Interviewer: What surface does the binder cover?

Designer: It covers a patch of strands and adjoining loops on copper resistance protein CopC from Rhodospirillales, where hydrophobic side chains lie among charged ones. The binder is a helical minibinder of 67 residues. All the structures and binding effects here come from computation, not measurement.

Interviewer: The target sequence is: MIPRRAMFGAPLLIAGPARAHSELRSSEPANGARLTSPPEMLTLRFNEGVWLTAVTLHDEAGRSVRLPLSRDITPRPIEQLAAPALGTGAWRLEWRAISADGHPVRGTIRFTIAPMP

The starting binder is: QDRALVALVRREIGRNPEMLDILWDELEEAERQGRIPGRGEDRAYRRNMHRIVRRVRREYRRRRAAQ

This is the structural model for those sequences.
């Protein structure tokens, strides 16, 4: 005699594919990029729409500046920001966003600006 | 679902960068505690988000009153 409890008659529990939460897919400058001139624009490309809430640039001296963001809070998969005047050296861009489903996400992009040798 | 969150945040928090920072911190804490429901749990998701938004507004008002 075998118990038939293996069958729930319950609703199909569909574990959809494990979706990664919002992730930065690419950026310009790319993480690790070595640039010979300051960029005019900063671009962040995500795998889905996000609501970017903060972008801060840090220089080698520990100074930082928070970049102004658009007043439009519609989630977008691609965010473009005007770059401030960036000097030579190592730069670290820290970003924060909220995915459309409410999860906080954050990351860092590092790049350098150095004249051609 | 996702649009309901955007509409709530747009209505209640809008364009205030300080409130958005508070919101982000509240969401990070909630996620760390496992309190952000999955995508398929729309009713629980909205209740949790409404509570978080109310805390954000309260915290913002408290900070302004201390100024």
């Amino acid at each position: 005699m075998i118990p038939r409890r293996a069958m729930f008659g319950a609703p199909l529990l569909i574990a959809g594919p494990a979706r990664a939460h919002s992730e930065l897919r690419s950026s310009e400058p790319a993480n690790g990029a070595r640039l010979t001139s300051p960029p005019e624009m900063l671009t962040l490309r995500f795998n889905e729409g996000v609501w970017l809430t903060a972008v801060t640039l840090h220089d080698e001296a520990g100074r930082s500046v928070r970049l102004p963001l658009s007043r439009d809070i519609t989630p977008r998969p691609i965010e473009q920001l005007a770059a401030p005047a960036l000097g030579t050296g190592a730069w670290r861009l820290e970003w924060r966003a909220i995915s459309a489903d409410g999860h906080p996400v954050r990351g860092t992009i590092r790049f350098t600006i150095a004249p051609m040798p | 679902q996702d649009r309901a969150l955007v509409a709530l945040v747009r209505r209640e928090i809008g364009r205030n960068p300080e409130m958005l920072d508070i919101l982000w911190d509240e969401l990070e804490e909630a996620e760390r505690q496992g309190r952000i429901p999955g995508r398929g749990e729309d009713r629980a998701y909205r209740r949790n988000m409404h509570r978080i938004v109310r805390r954000v507004r309260r915290e913002y008002r408290r900070r302004r009153a201390a100024q």

So if I change Leu20 to Trp in the binder's second helix, does binding go down?

Designer: No, it is predicted to hold steady. Leucine rests against the target's Trp51, and tryptophan keeps that contact while reaching Arg71 and Ile98. Elsewhere, binder Trp24 gains contact with target Ile98 but loses a hydrogen bond to the Val105 backbone. Gains and losses may cancel, and Leu20 stays.

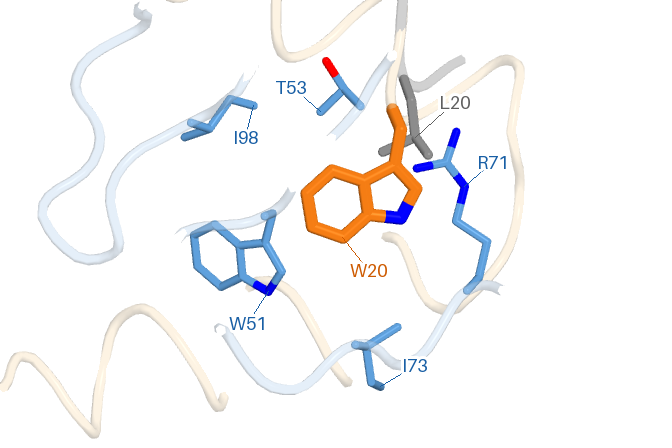
Leu20 to Trp, with the old side chain gray, the new one orange, and target residues including Trp51, Arg71 and Ile98 blue. Here and below, any dashes link polar atoms that lie close in one sampled model; the description keeps to bonds found in a majority of the models.

Interviewer: How does Trp24 to Ile, in the same helix, fare against the best design so far?

Designer: It fares worse in the predictions. Tryptophan lies across the target's Arg96, Pro104, Val105 and Arg106 and hydrogen-bonds to the backbone of Ala97 and Val105. Isoleucine touches Thr53 and Ile98 instead, and is probably too small to span those strands. Trp24 stays.

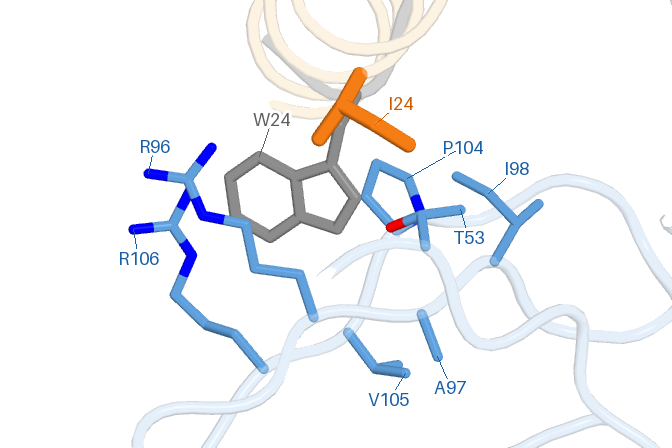
Trp24 to Ile, with target Thr53, Arg96, Ile98, Pro104 and Val105.

Interviewer: Leu27 to Glu: good idea or bad idea for binding?

Designer: Bad idea; predicted binding drops sharply. Leu27, on the second helix, sits against the target's Ile98 and Pro104. The variant cannot be placed reliably, so its contacts are unknown, but burying a charge on that nonpolar patch is likely to be costly. Leucine is kept.

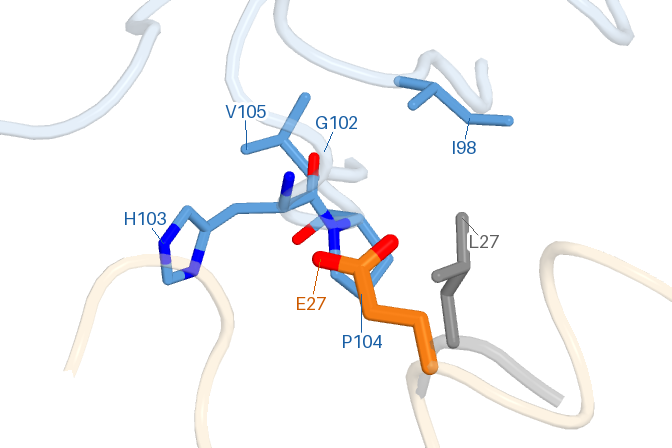
Leu27 to Glu, overlaid on the earlier design's pose, with target Ile98, His103 and Pro104.

Interviewer: True or false: Arg10 to Met, in the first helix, would boost affinity.

Designer: True, predicted affinity goes up. Arginine touches the target's Ile73 and hydrogen-bonds to Thr74, whereas methionine settles against Trp51. A flexible, nonpolar side chain plausibly suits that aromatic ring. The pose also shifts: binder Arg3 meets target Ala100, binder Arg11 meets target Ile73, and binder Val9 leaves Trp51. Met10 is carried forward.

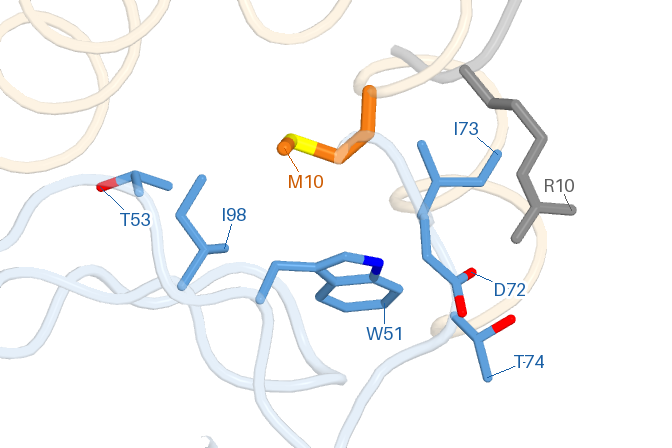
Arg10 to Met, with target Trp51, Ile73 and Thr74.

Interviewer: If I now change Ile36 to Val, does binding go down?

Designer: No, it holds steady in the model. This loop isoleucine leans on the target's His103, which the shorter valine only grazes, and binder Glu31 loses its contact with target Pro104. Neither contact seems to matter much. Ile36 remains.

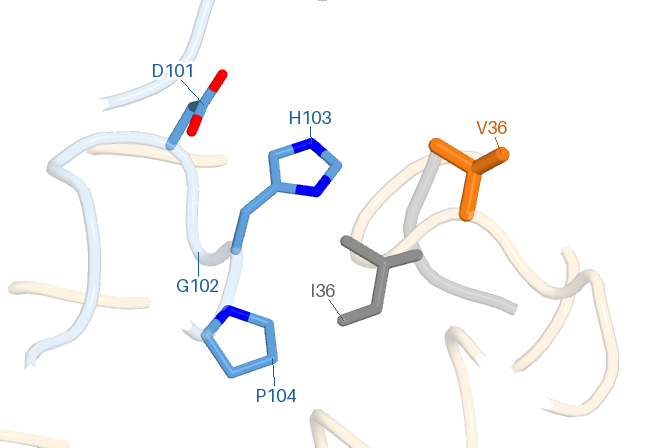
Ile36 to Val, with target His103 and Pro104.

Interviewer: How does Leu27 to Ile compare with the best design so far?

Designer: It is predicted to fare worse. Isoleucine keeps the target's Pro104 but loses Ile98. Binder Trp24 also loses its hydrogen bond to target Val105, and the first helix gives up contacts with target Ala100 and Trp51. These side chains are equal in size, so leucine's shape appears to matter, and it stays.

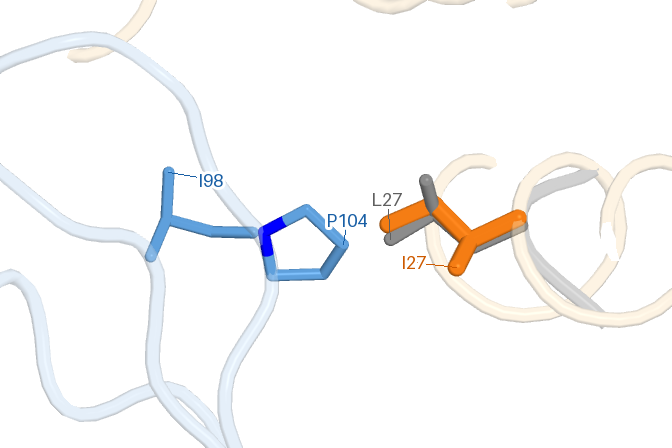
Leu27 to Ile, with the old binder overlaid on the new pose beside target Ile98 and Pro104.

Interviewer: Trp24 to Phe: good idea or bad?

Designer: Neither, really. Computed binding holds steady. Phenylalanine still covers the target's Arg96, Pro104, Val105 and Arg106, though without the backbone hydrogen bonds, and binder Asp21 gains a salt bridge to Arg96. Set beside the isoleucine trial, this suggests that a broad aromatic face matters more than those bonds. Trp24 is retained.

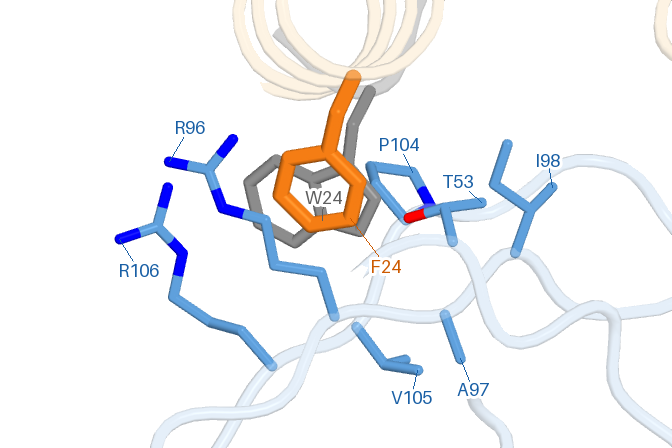
Trp24 to Phe, with target Arg96, Pro104, Val105 and Arg106.

Interviewer: True or false: Arg15 to Asp, in the loop after the first helix, would raise affinity.

Designer: False; predicted affinity stays level. Arg15 lies against the target's Arg71, and aspartate keeps the contact while adding a salt bridge. Binder Met10 also reaches target Ile73. Pairing opposite charges means partly stripping them of water, which may offset the attraction. Arg15 stays.

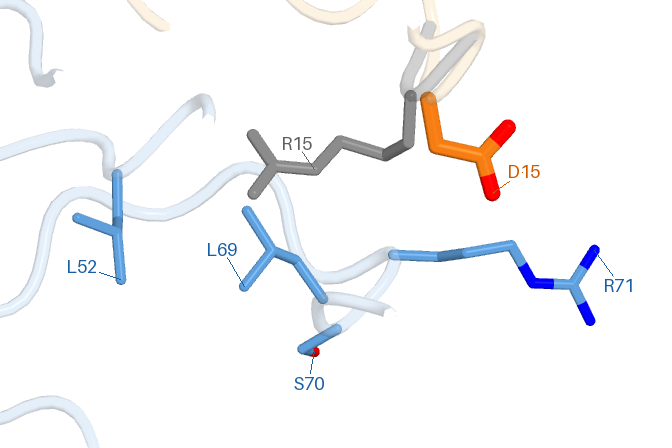
Arg15 to Asp, with target Leu69, Ser70 and Arg71.

Interviewer: So if I change Pro17 to Asp, does binding go down?

Designer: No, it is expected to stay about the same. Proline, early in the second helix, only brushes the target's Arg66, while aspartate forms a salt bridge with it. Again an added charge pair brings no clear benefit, and the edit is left behind.

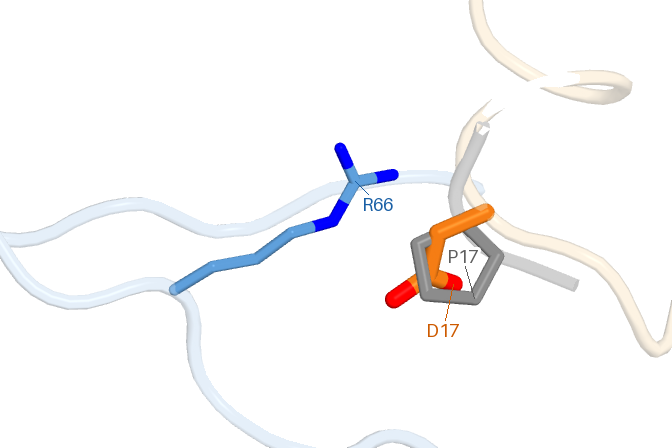
Pro17 to Asp, with target Arg66.

Interviewer: How does Arg3 to Tyr fare against the best design so far?

Designer: About equally, by prediction. Near the start of the first helix, arginine contacts the target's Ala100, and tyrosine extends that to Asp101. Covering a little more of this loop seems to add little, so Arg3 remains.

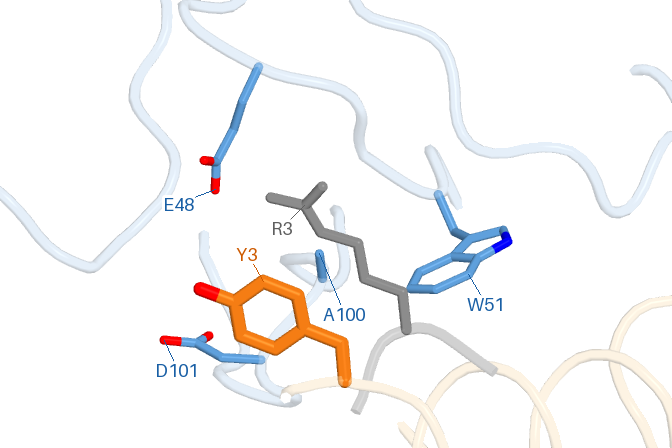
Arg3 to Tyr, with target Glu48, Ala100 and Asp101.

Interviewer: Met10 to Ile: good idea or bad idea for binding?

Designer: Neither; modelled binding holds steady. Both side chains rest on the target's Trp51. Considering arginine too, the position appears to favor hydrophobic character without demanding one exact shape. Methionine stays.

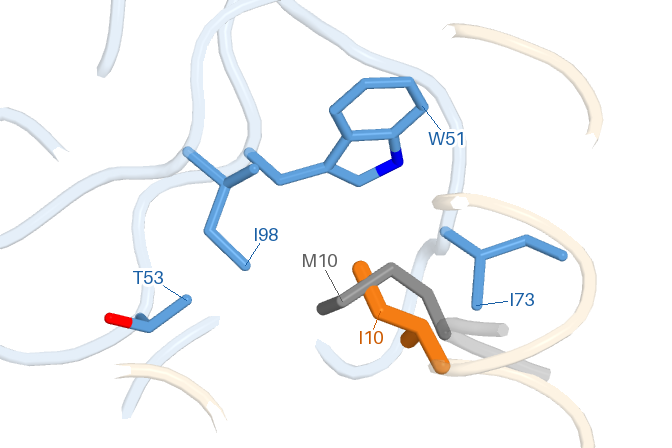
Met10 to Ile, with target Trp51, Ile73 and Ile98.

Interviewer: True or false: Pro17 to Trp would boost affinity.

Designer: False; predicted affinity goes down. Tryptophan trades proline's faint contact with the target's Arg66 for one with Arg71, while binder Trp24 loses both its packing and its hydrogen bond with target Val105. Since the small aspartate is tolerated here, bulk may be nudging the second helix out of place. Pro17 is kept.

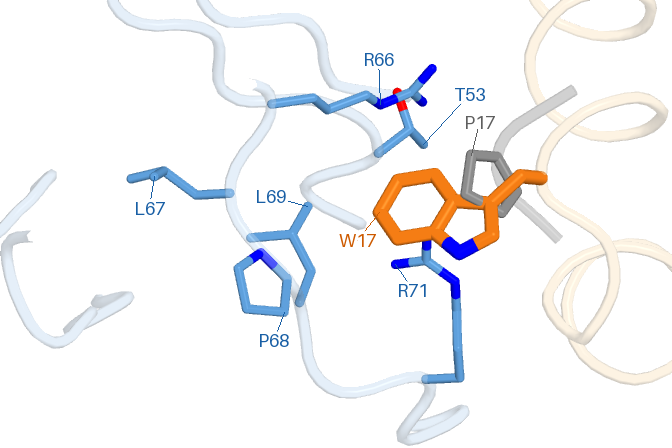
Pro17 to Trp, with target Arg66, Leu69 and Arg71.

Interviewer: If I change Asp25 to Gln in the second helix, does binding go down?

Designer: No, it is predicted to go up. Aspartate forms a salt bridge with the target's Arg96, which glutamine scarcely reaches. Farther away, binder Arg15 gains contact with target Ile73, and binder Pro17 with target Arg71. Releasing the bridge may let the binder settle differently, but the local contacts do not explain the gain. Gln25 joins Met10 in the best design so far.

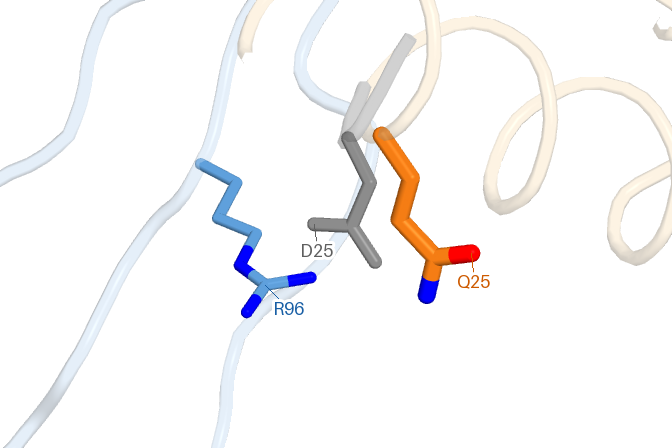
Asp25 to Gln, with target Arg96.

Interviewer: How does Gly14 to Leu compare with that design?

Designer: It fares far worse in the predictions. This loop glycine hardly meets the target, and leucine presses against its Trp51 and Ile73. However, binder Trp24 loses its hydrogen bonds to target Ala97 and Val105, and binder Glu28 leaves target Pro104. Leucine may act as a wedge, or the loop may need a backbone shape that glycine adopts more easily. Gly14 stays.

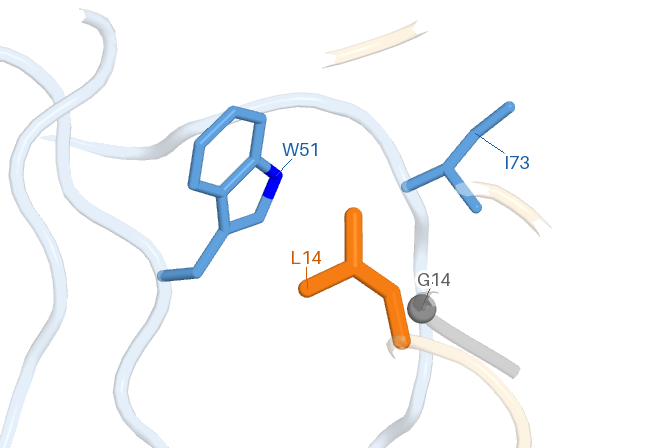
Gly14 to Leu, with target Trp51 and Ile73.

Interviewer: Trp24 to Tyr: good idea or bad?

Designer: Neither, really. Predicted binding is about level. Tyrosine keeps contact with the target's Arg96, Ala97, Pro104 and Val105, and hydrogen-bonds to the Val105 backbone. It gives up Arg106 and the bond to Ala97. That fits a general preference for an aromatic ring here, and tryptophan remains.

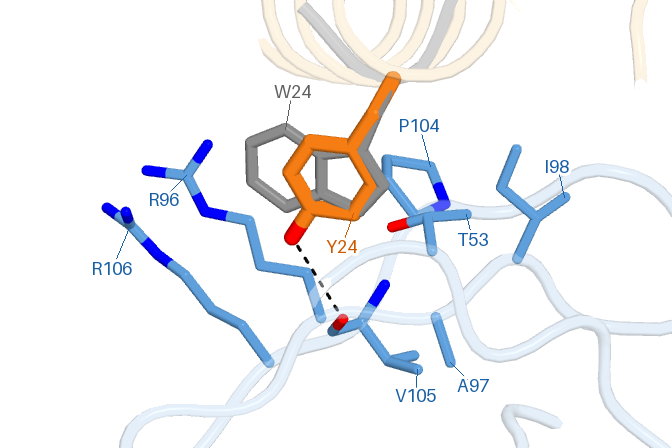
Trp24 to Tyr, with target Arg96, Ala97, Pro104, Val105 and Arg106.

Interviewer: True or false: Asp21 to Pro would raise affinity.

Designer: False; computed affinity falls. Aspartate forms a salt bridge with the target's Arg66, whereas proline only skims Arg66 and Thr53. Binder Glu28 also loses its bridge to target Arg106, and binder Arg15 leaves target Ile73. Proline can distort a helix, so this trial cannot separate lost charge from backbone strain. Asp21 is kept.

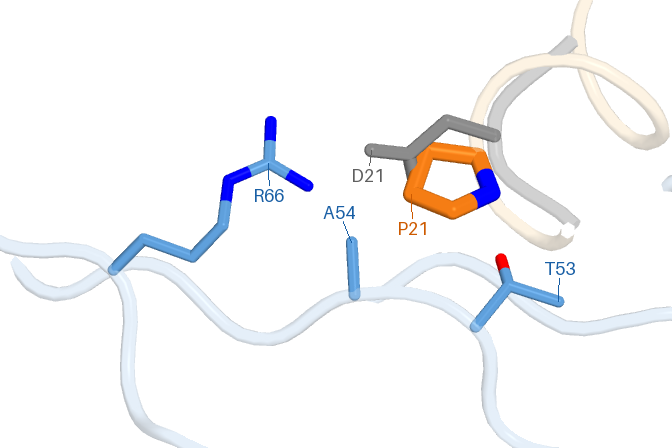
Asp21 to Pro, with target Thr53, Ala54 and Arg66.

Interviewer: So if I change Asp2 to Arg in the first helix, does binding go down?

Designer: No, predicted binding goes up. Aspartate sits at the fringe of the target's Ala100 and Asp101, and arginine makes no lasting contact. Its neighbor Arg3 gains contact with Asp101, while binder Pro17 and Ile36 lose theirs with target Arg71 and His103, respectively. Replacing a negative charge near an acidic loop may ease repulsion, though no direct contact establishes that. Arg2 is carried forward.

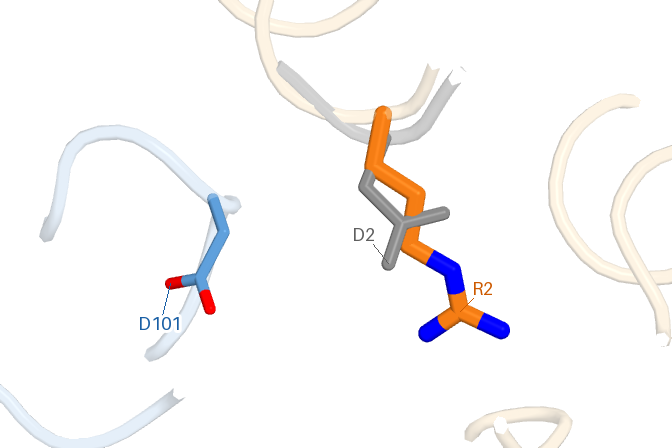
Asp2 to Arg, with target Asp101.

Interviewer: Which design ranks best overall?

Designer: The one combining Asp2 to Arg, Arg10 to Met and Asp25 to Gln. It is predicted to bind far better than the start, with a confidently modelled interface.

Its sequence is: QRRALVALVMREIGRNPEMLDILWQELEEAERQGRIPGRGEDRAYRRNMHRIVRRVRREYRRRRAAQ

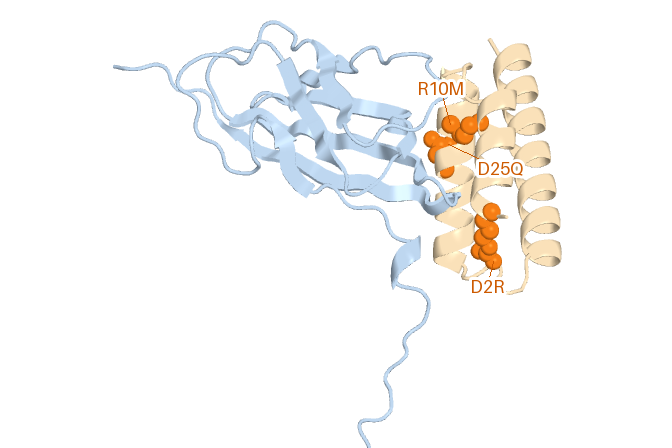
The whole final complex, with the target pale blue, the binder pale orange, and the changed side chains Arg2, Met10 and Gln25 as orange spheres.

Interviewer: What does this target want from a binder?

Designer: The predictions favor nonpolar packing by the first two helices. Binder position 24 calls for an aromatic ring over the target's Arg96 and Pro104 to Arg106, with tryptophan, phenylalanine and tyrosine about equal. Position 27 favors leucine against target Ile98 and Pro104, and position 10 a hydrophobic side chain such as methionine or isoleucine against target Trp51.

Around that core, they favor arginine over aspartate at binder position 2, glutamine over aspartate at 25, and keeping Gly14 and Asp21, the latter paired with target Arg66. Extra salt bridges from positions 15 and 17 bring no clear predicted gain. The substitutions to avoid are glutamate at 27 and leucine at 14 above all, followed by isoleucine at 24 or 27, tryptophan at 17 and proline at 21.